The binder covers a broad, largely hydrophobic surface of a PH domain-containing protein from Nitratifractor. Helices, strands and loops all contribute to this surface, which also carries several charged side chains. All structures and binding outcomes described here come from computation, not measurement.

Target sequence: MIRRLKDKTLSRGLALALNSRIEKYGRILDLQLDSRNKRLELELLLNGETDPLQVQIENYEVREEAGHWYLLAKELKSSREWIDTLAREYLSQRPLEIPERYARMLKMVI

Starting binder sequence: SNEEEFKKIIELIIYNIIRIVVYSILLQSGGISEEEEEELKEDLDEAIDDLVELIEMLVEKINQ

The predicted pose of the binder on its target:
């Protein structure tokens, strides 16, 4: 329950910060973080377009291998097929290495 | 080619979105030192700036 309120507050704050910086190019219509289910939903409308970009990142995972820490985005879905294709080709095969200074913090959150 | 450059911009956008999510989760978790929190806020702000720049580049490519 408290985690859901923190997620909403963070989501609203992040959307506000991004919108204040990207207004020349687009607008975040919706941003929802679900840290319990490790999910992020984003809806971005680029200036001049009528259909928003919808992106969903699901089931992100933190993994330690050989002393290095990695973030894996297990699923990414979007409203645009070419973004889906790109994400499947690169994100599932290319874990994002996490700087070592954050590994301790990630252990406490998992 | 323009297609390869376009794909690279999208890849970097996705990476920076993931960075922002991870850093935001870490800041929400608590239990970190004040110094670690300050460094994390700086890294988060950097990731946001990078994303804004990449969105600008994407819009420029779409309009060409």
């Amino acid at each position: 329950m408290i985690r859901r309120l923190k997620d909403k507050t963070l989501s609203r704050g992040l959307a506000l910060a991004l919108n204040s910086r990207i207004e020349k190019y687009g607008r975040i219509l919706d941003l929802q973080l679900d840290s319990r289910n490790k999910r992020l939903e984003l809806e971005l409308l680029l200036n001049g377009e009528t259909d928003p970009l919808q992106v969903q990142i699901e089931n992100y995972e933190v993994r330690e291998e050989a002393g290095h820490w990695y973030l894996l985005a297990k699923e990414l879905k979007s409203s645009r097929e070419w973004i889906d294709t790109l994400a499947r080709e690169y994100l599932s095969q290319r874990p994002l290495e996490i700087p070592e200074r954050y590994a301790r913090m990630l252990k406490m959150v998992i | 080619s323009n297609e390869e450059e376009f794909k690279k911009i999208i890849e970097l956008i996705i990476y920076n979105i993931i960075r922002i999510v991870v850093y935001s989760i870490l800041l929400q978790s608590g239990g970190i030192s004040e110094e670690e929190e300050e460094e994390l806020k700086e890294d988060l702000d950097e990731a946001i700036d990078d994303l804004v720049e990449l969105i600008e580049m994407l819009v420029e490519k779409i309009n060409q």

The starting design is a 64-residue minibinder with two helices joined by a loop, and it cannot be placed reliably on the target. Each trial makes replacements in the template, the best binder so far, and is compared with it.

## Trial 1

Ile14Phe and Tyr15Phe in the binder's first helix, with Val59Gly in the second, rank worse. The binder's placement remains uncertain, so contacts cannot explain the result, although glycine generally weakens a helix. The starting design remains the template.

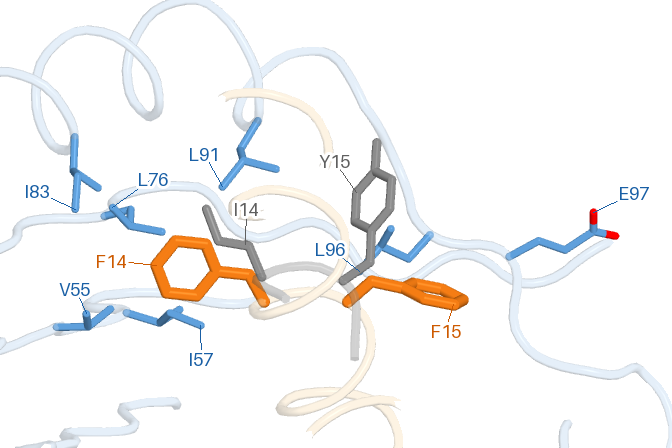
Ile14Phe and Tyr15Phe near target Val55, Ile57 and Leu91, with old side chains in gray, new ones in orange and target residues in blue. The close-ups each come from a single predicted structure, whose polar contacts are dashed; a bond that most other predictions lack is treated as absent in the text.

## Trial 2

The combination of Ile18Met, Asp45Glu and Ile62Lys ranks better. The binder now takes up a defined position. Met18, in the first helix, rests against target Ile57, Leu71 and Ala73, a nonpolar patch suited to a flexible hydrophobic side chain. In the second helix, Glu45 forms a salt bridge with target Arg21, and Lys62 forms one with target Glu49 despite the like charge of target Arg80 nearby. Any of these may help, and all three replacements enter the template.

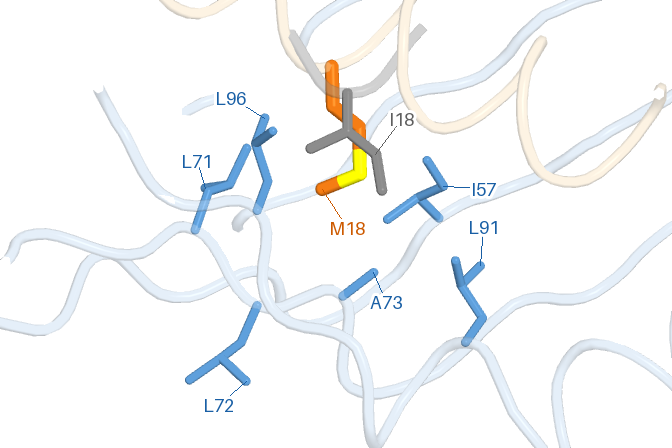
Ile18Met beside target Ile57, Leu71 and Ala73.

## Trial 3

Lys8Ile, in the first helix, is predicted to be neutral. Neither side chain makes lasting contact with the target, which probably explains the result. Small gains elsewhere, such as binder Ile25 meeting target Leu33, bring no net advantage, and the template keeps lysine.

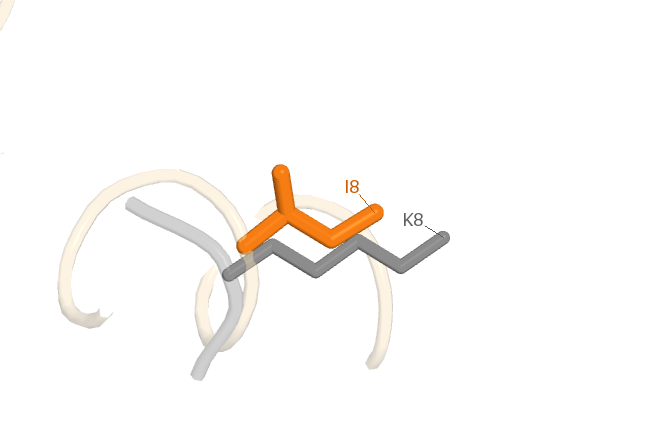
Lys8Ile, with no target residue close enough to be drawn.

## Trial 4

Together, Ile14Ala, Met18Glu and Lys62Val are predicted to destabilize the complex. The binder's placement becomes uncertain again. Alanine shortens a side chain that met target Leu91, glutamate puts a charge where methionine met a hydrophobic patch, and valine cannot form the salt bridge with target Glu49. Each is a plausible cost, and none is retained.

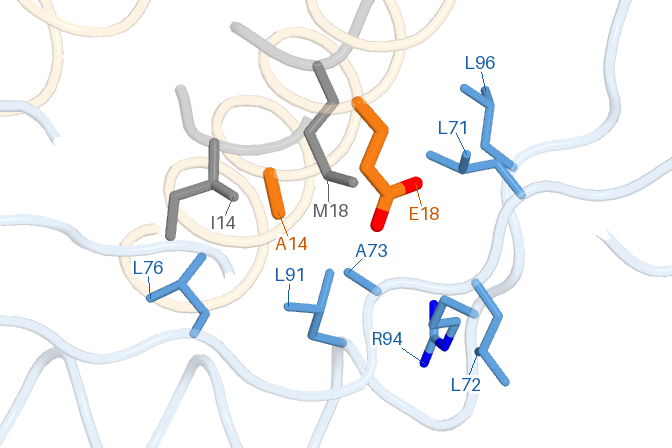
Met18Glu and Ile14Ala near target Leu71, Ala73 and Leu91.

## Trial 5

Lys7Arg leaves the ranking about the same. Near the start of the first helix, lysine lies against target Leu86, whereas arginine only grazes it. The charge is conserved and this contact appears to matter little. The template is unchanged.

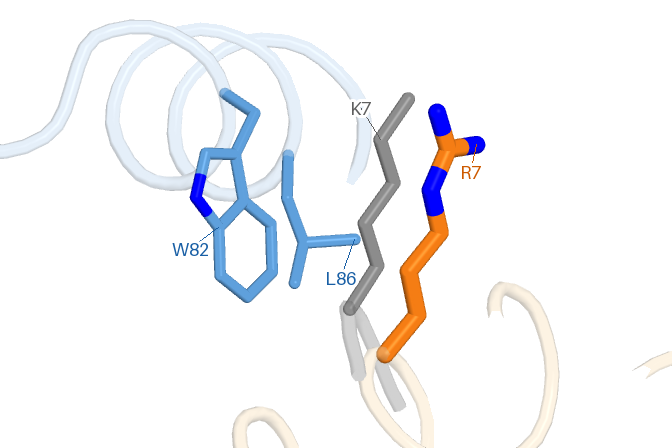
Lys7Arg next to target Trp82 and Leu86.

## Trial 6

Lys7Tyr is also predicted to be neutral. The ring keeps the contact with target Leu86 and reaches target Trp82, while binder Ile25 gains contacts with target Leu33 and Val109. Extra contact evidently need not improve a design, and lysine stays.

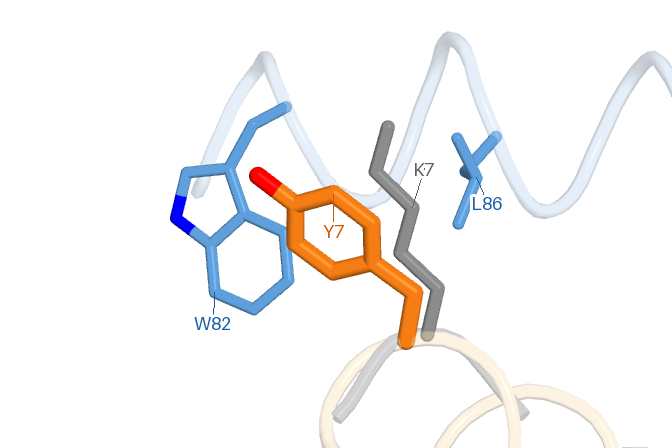
Lys7Tyr next to target Trp82 and Leu86.

## Trial 7

With Ser24Tyr, Ser29Glu and Ile55Leu, the design ranks far better. Late in the first helix, Ser24 reached only target Leu10, but Tyr24 spreads over target Leu10, Gly13 and Leu14, where glycine's lack of a side chain probably leaves room for the ring. Glu29 keeps the serine's contact with target Val109 and adds target Met105 and a salt bridge to target Lys6. In the second helix, Leu55 settles against target Ile22 and Tyr25, which isoleucine only brushed. The large gain belongs to the set, which is carried forward whole.

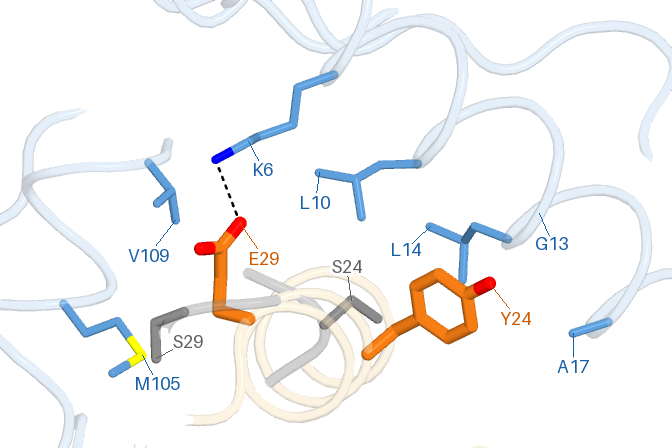
Ser24Tyr and Ser29Glu among target Lys6, Leu10, Gly13, Leu14, Met105 and Val109.

## Trial 8

Ile14Tyr, Gln28Phe and Leu55Ala together rank far worse. No reliable placement remains. In the template, binder Ile14 meets target Val55 and Leu76, Gln28 meets target Leu10, and Leu55 meets target Ile22 and Tyr25. Tyrosine may be too bulky for its nonpolar site and alanine too short to replace leucine, but the effects cannot be separated. The set is discarded.

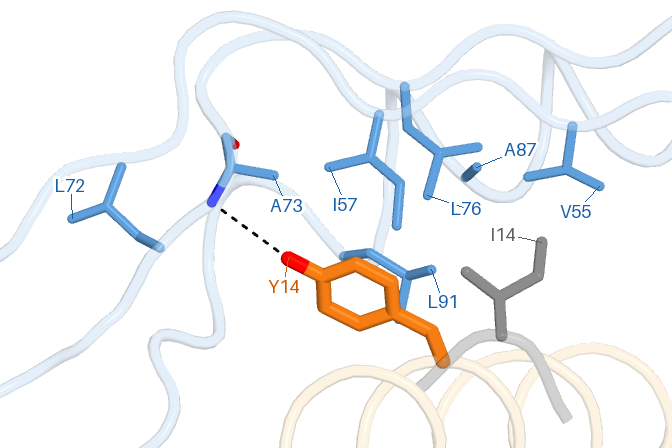
Ile14Tyr among target Val55, Ile57, Leu76 and Leu91.

## Trial 9

The replacements Met18Gln, Glu45Gln and Leu55Phe are predicted to be deleterious. Gln18 keeps target Ile57 and hydrogen-bonds to target Tyr60 and Tyr90, but gives up target Leu71. Uncharged Gln45 loses the salt bridge with target Arg21. Phe55 extends its reach to target Leu44 and Leu46. The new contacts apparently do not repay the lost charge pair or the added polarity in a hydrophobic patch, and the template stands.

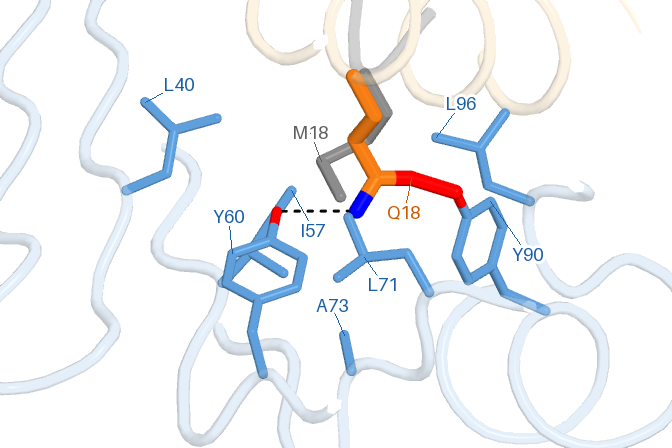
Met18Gln near target Ile57, Tyr60, Leu71 and Tyr90.

## Trial 10

Lys7Arg, Glu11Ile and Gln28Phe, all in the first helix, are predicted to stabilize the complex. Arg7 contacts target Trp82 and Leu86, just as lysine did. Ile11 removes a charge from beside target Leu86 and Tyr90 and also reaches target Ile83 and Ala87. Phe28 extends the glutamine's contact with target Leu10 to target Lys6 and Thr9. Since Lys7Arg alone was neutral earlier, the two hydrophobic replacements are the likelier contributors. All three join the template.

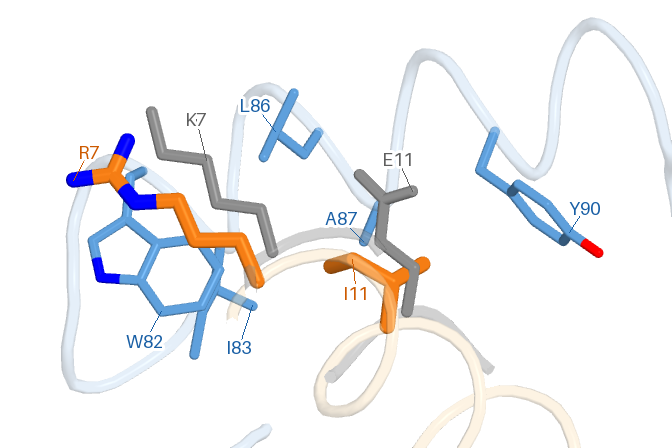
Glu11Ile and Lys7Arg beside target Trp82, Ile83, Leu86, Ala87 and Tyr90.

## Trial 11

A design carrying Met18Ala, Gly30Ala and Glu56Arg ranks worse. Met18 now contacts target Ile57, Leu91 and Leu96, whereas alanine retains only a faint contact with Leu96, probably leaving a gap. In the loop, Ala30 loses the glycine's marginal contact with target Met105. In the second helix, Arg56 lies against target Tyr25 as glutamate did. Binder Phe28 also slips away from target Lys6 and Thr9. These replacements are dropped.

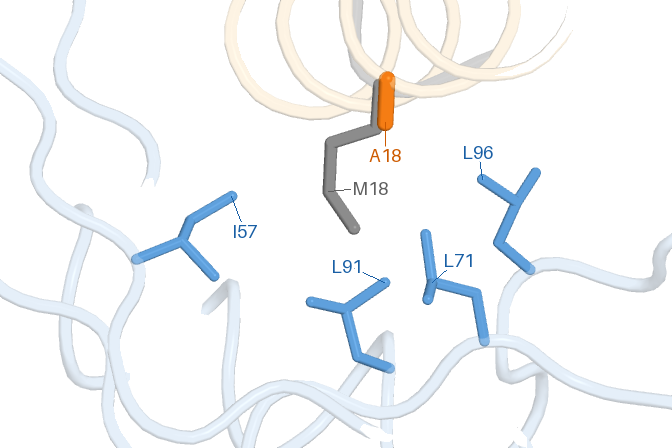
Met18Ala near target Ile57, Leu71, Leu91 and Leu96.

## Trial 12

Ile14Met, Glu45Trp and Ile48Val are predicted to destabilize the complex strongly. Met14 still meets target Val55, and Val48, in the second helix, still meets target Arg21. Trp45 lies against that arginine but cannot form the glutamate's salt bridge. This loss is the clearest chemical change, though it may not account for so large a decline. The template is kept.

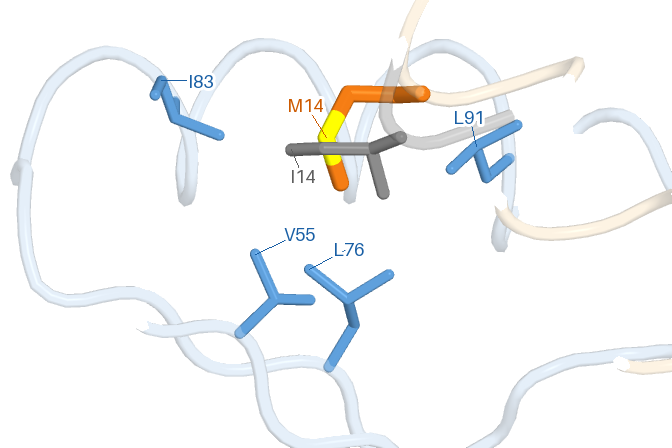
Ile14Met among target Val55, Leu76, Ile83 and Leu91.

## Trial 13

On its own, Ile32Phe is predicted to be beneficial. This loop residue previously contacted target Met105, and the larger ring covers target Tyr102 as well. The added aromatic contact appears to outweigh losses elsewhere, including the salt bridge between binder Asp43 and target Arg101. Phe32 enters the template.

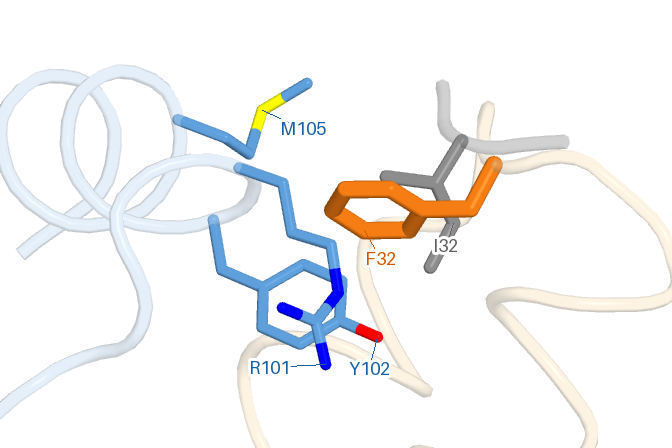
Ile32Phe beside target Arg101, Tyr102 and Met105.

## Trial 14

The single replacement Ile25Ala, in the first helix, ranks better. Isoleucine pressed against target Leu10 and Ile110, while alanine only skims these and target Val109. Elsewhere, binder Met18 gains target Leu71, binder Ile20 gains target Leu14, and binder Tyr24 hydrogen-bonds to the backbone of that same Leu14. The smaller side chain may let the helix seat more closely, and alanine also favors helical structure. Ala25 is retained.

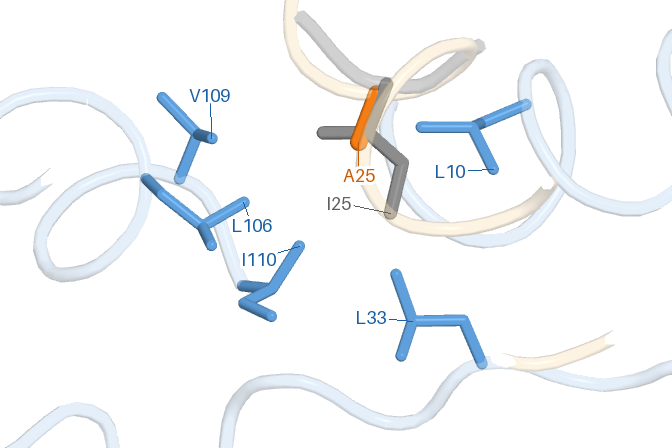
Ile25Ala near target Leu10, Val109 and Ile110.

## Trial 15

Arg7Lys, Val22Ile and Glu36Asn are jointly predicted to be neutral. Lys7 preserves the contacts with target Trp82 and Leu86. In the first helix, Ile22 keeps target Leu106 and trades target Ile98 for Leu71 and Leu96. In the second, Asn36 has a lighter contact with target Tyr102 than glutamate had. The gains and losses may be small or may cancel, and the template does not change.

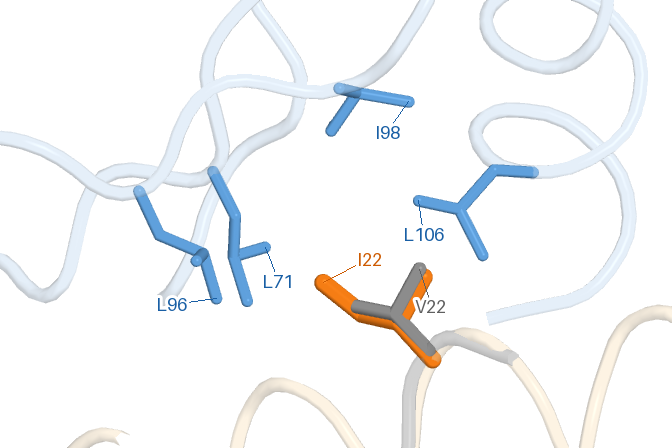
Val22Ile among target Leu71, Leu96, Ile98 and Leu106.

## Trial 16

Combining Lys8Ile, Tyr15Arg and Ile48Leu is predicted to stabilize the complex. Ile8 meets target Leu86 and Tyr90, where lysine had no lasting contact. It made no such contacts in trial 3, so its fit seems to depend on the surrounding design. Arg15 gives up the tyrosine's contact with target Tyr90, but stays against target Leu91 and Leu96 and hydrogen-bonds to the backbone of target Arg94, a role suited to its long stem and polar tip. Leu48 keeps target Arg21 and loses target Leu18. The individual contributions are unresolved, and all three are adopted.

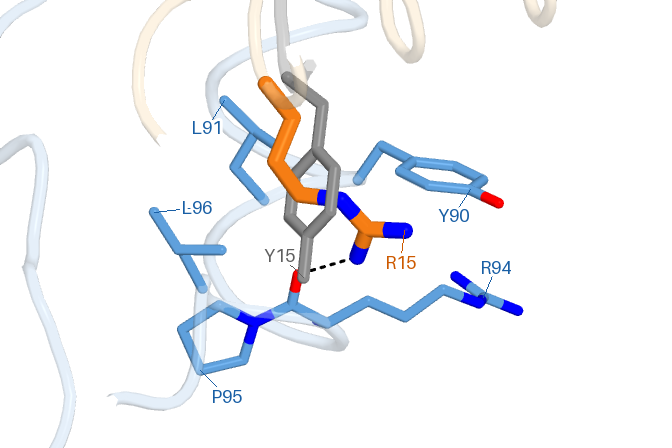
Tyr15Arg beside target Tyr90, Leu91, Arg94 and Leu96.

## The resulting design

The design from trial 16 is the best overall. It ranks far better than the starting design, and its interface is predicted with confidence.

Final binder sequence: SNEEEFRIIIILIIRNIMRIVVYYALLFEGGFSEEEEEELKEDLEEALDDLVELLEMLVEKKNQ

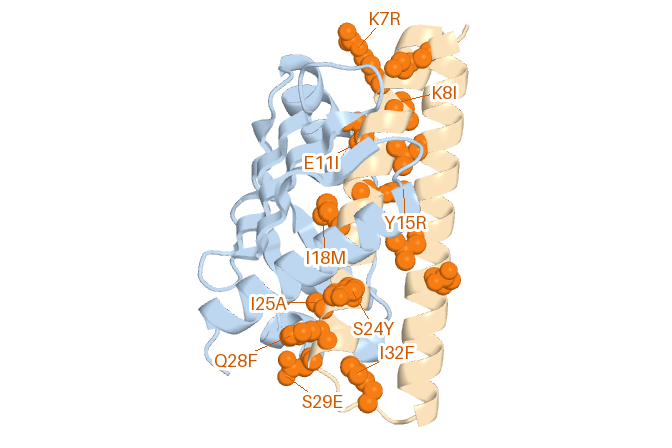
The whole final complex, with the target in pale blue, the binder in pale orange and side chains that differ from the start as orange spheres.

## What the predictions favor

The predictions favor a hydrophobic face along the binder's first helix. Binder Ile11 lies among target Ile83, Leu86, Ala87, Tyr90 and Leu91, with binder Ile8 alongside. Binder Ile14 meets target Val55, and binder Met18 meets target Ile57 and Leu71. Aromatic rings suit binder positions 24 and 28, around target Leu10, and position 32, against target Tyr102 and Met105. Position 25 does better with alanine than isoleucine, while position 7 tolerates lysine, arginine or tyrosine.

Leucine at binder position 55 supports the second helix against target Ile22 and Tyr25. The favored design also matches the target's charges, pairing binder Glu29 with target Lys6, Glu45 with target Arg21, and Lys62 with target Glu49. Binder Arg15 adds a hydrogen bond to the target backbone.

The changes to avoid are exchanging binder Ile14 for a smaller, longer or aromatic residue, making position 18 small or polar, and removing the negative charge at position 45. Each appears only in combinations that rank worse, so these cautions are inferences from grouped replacements.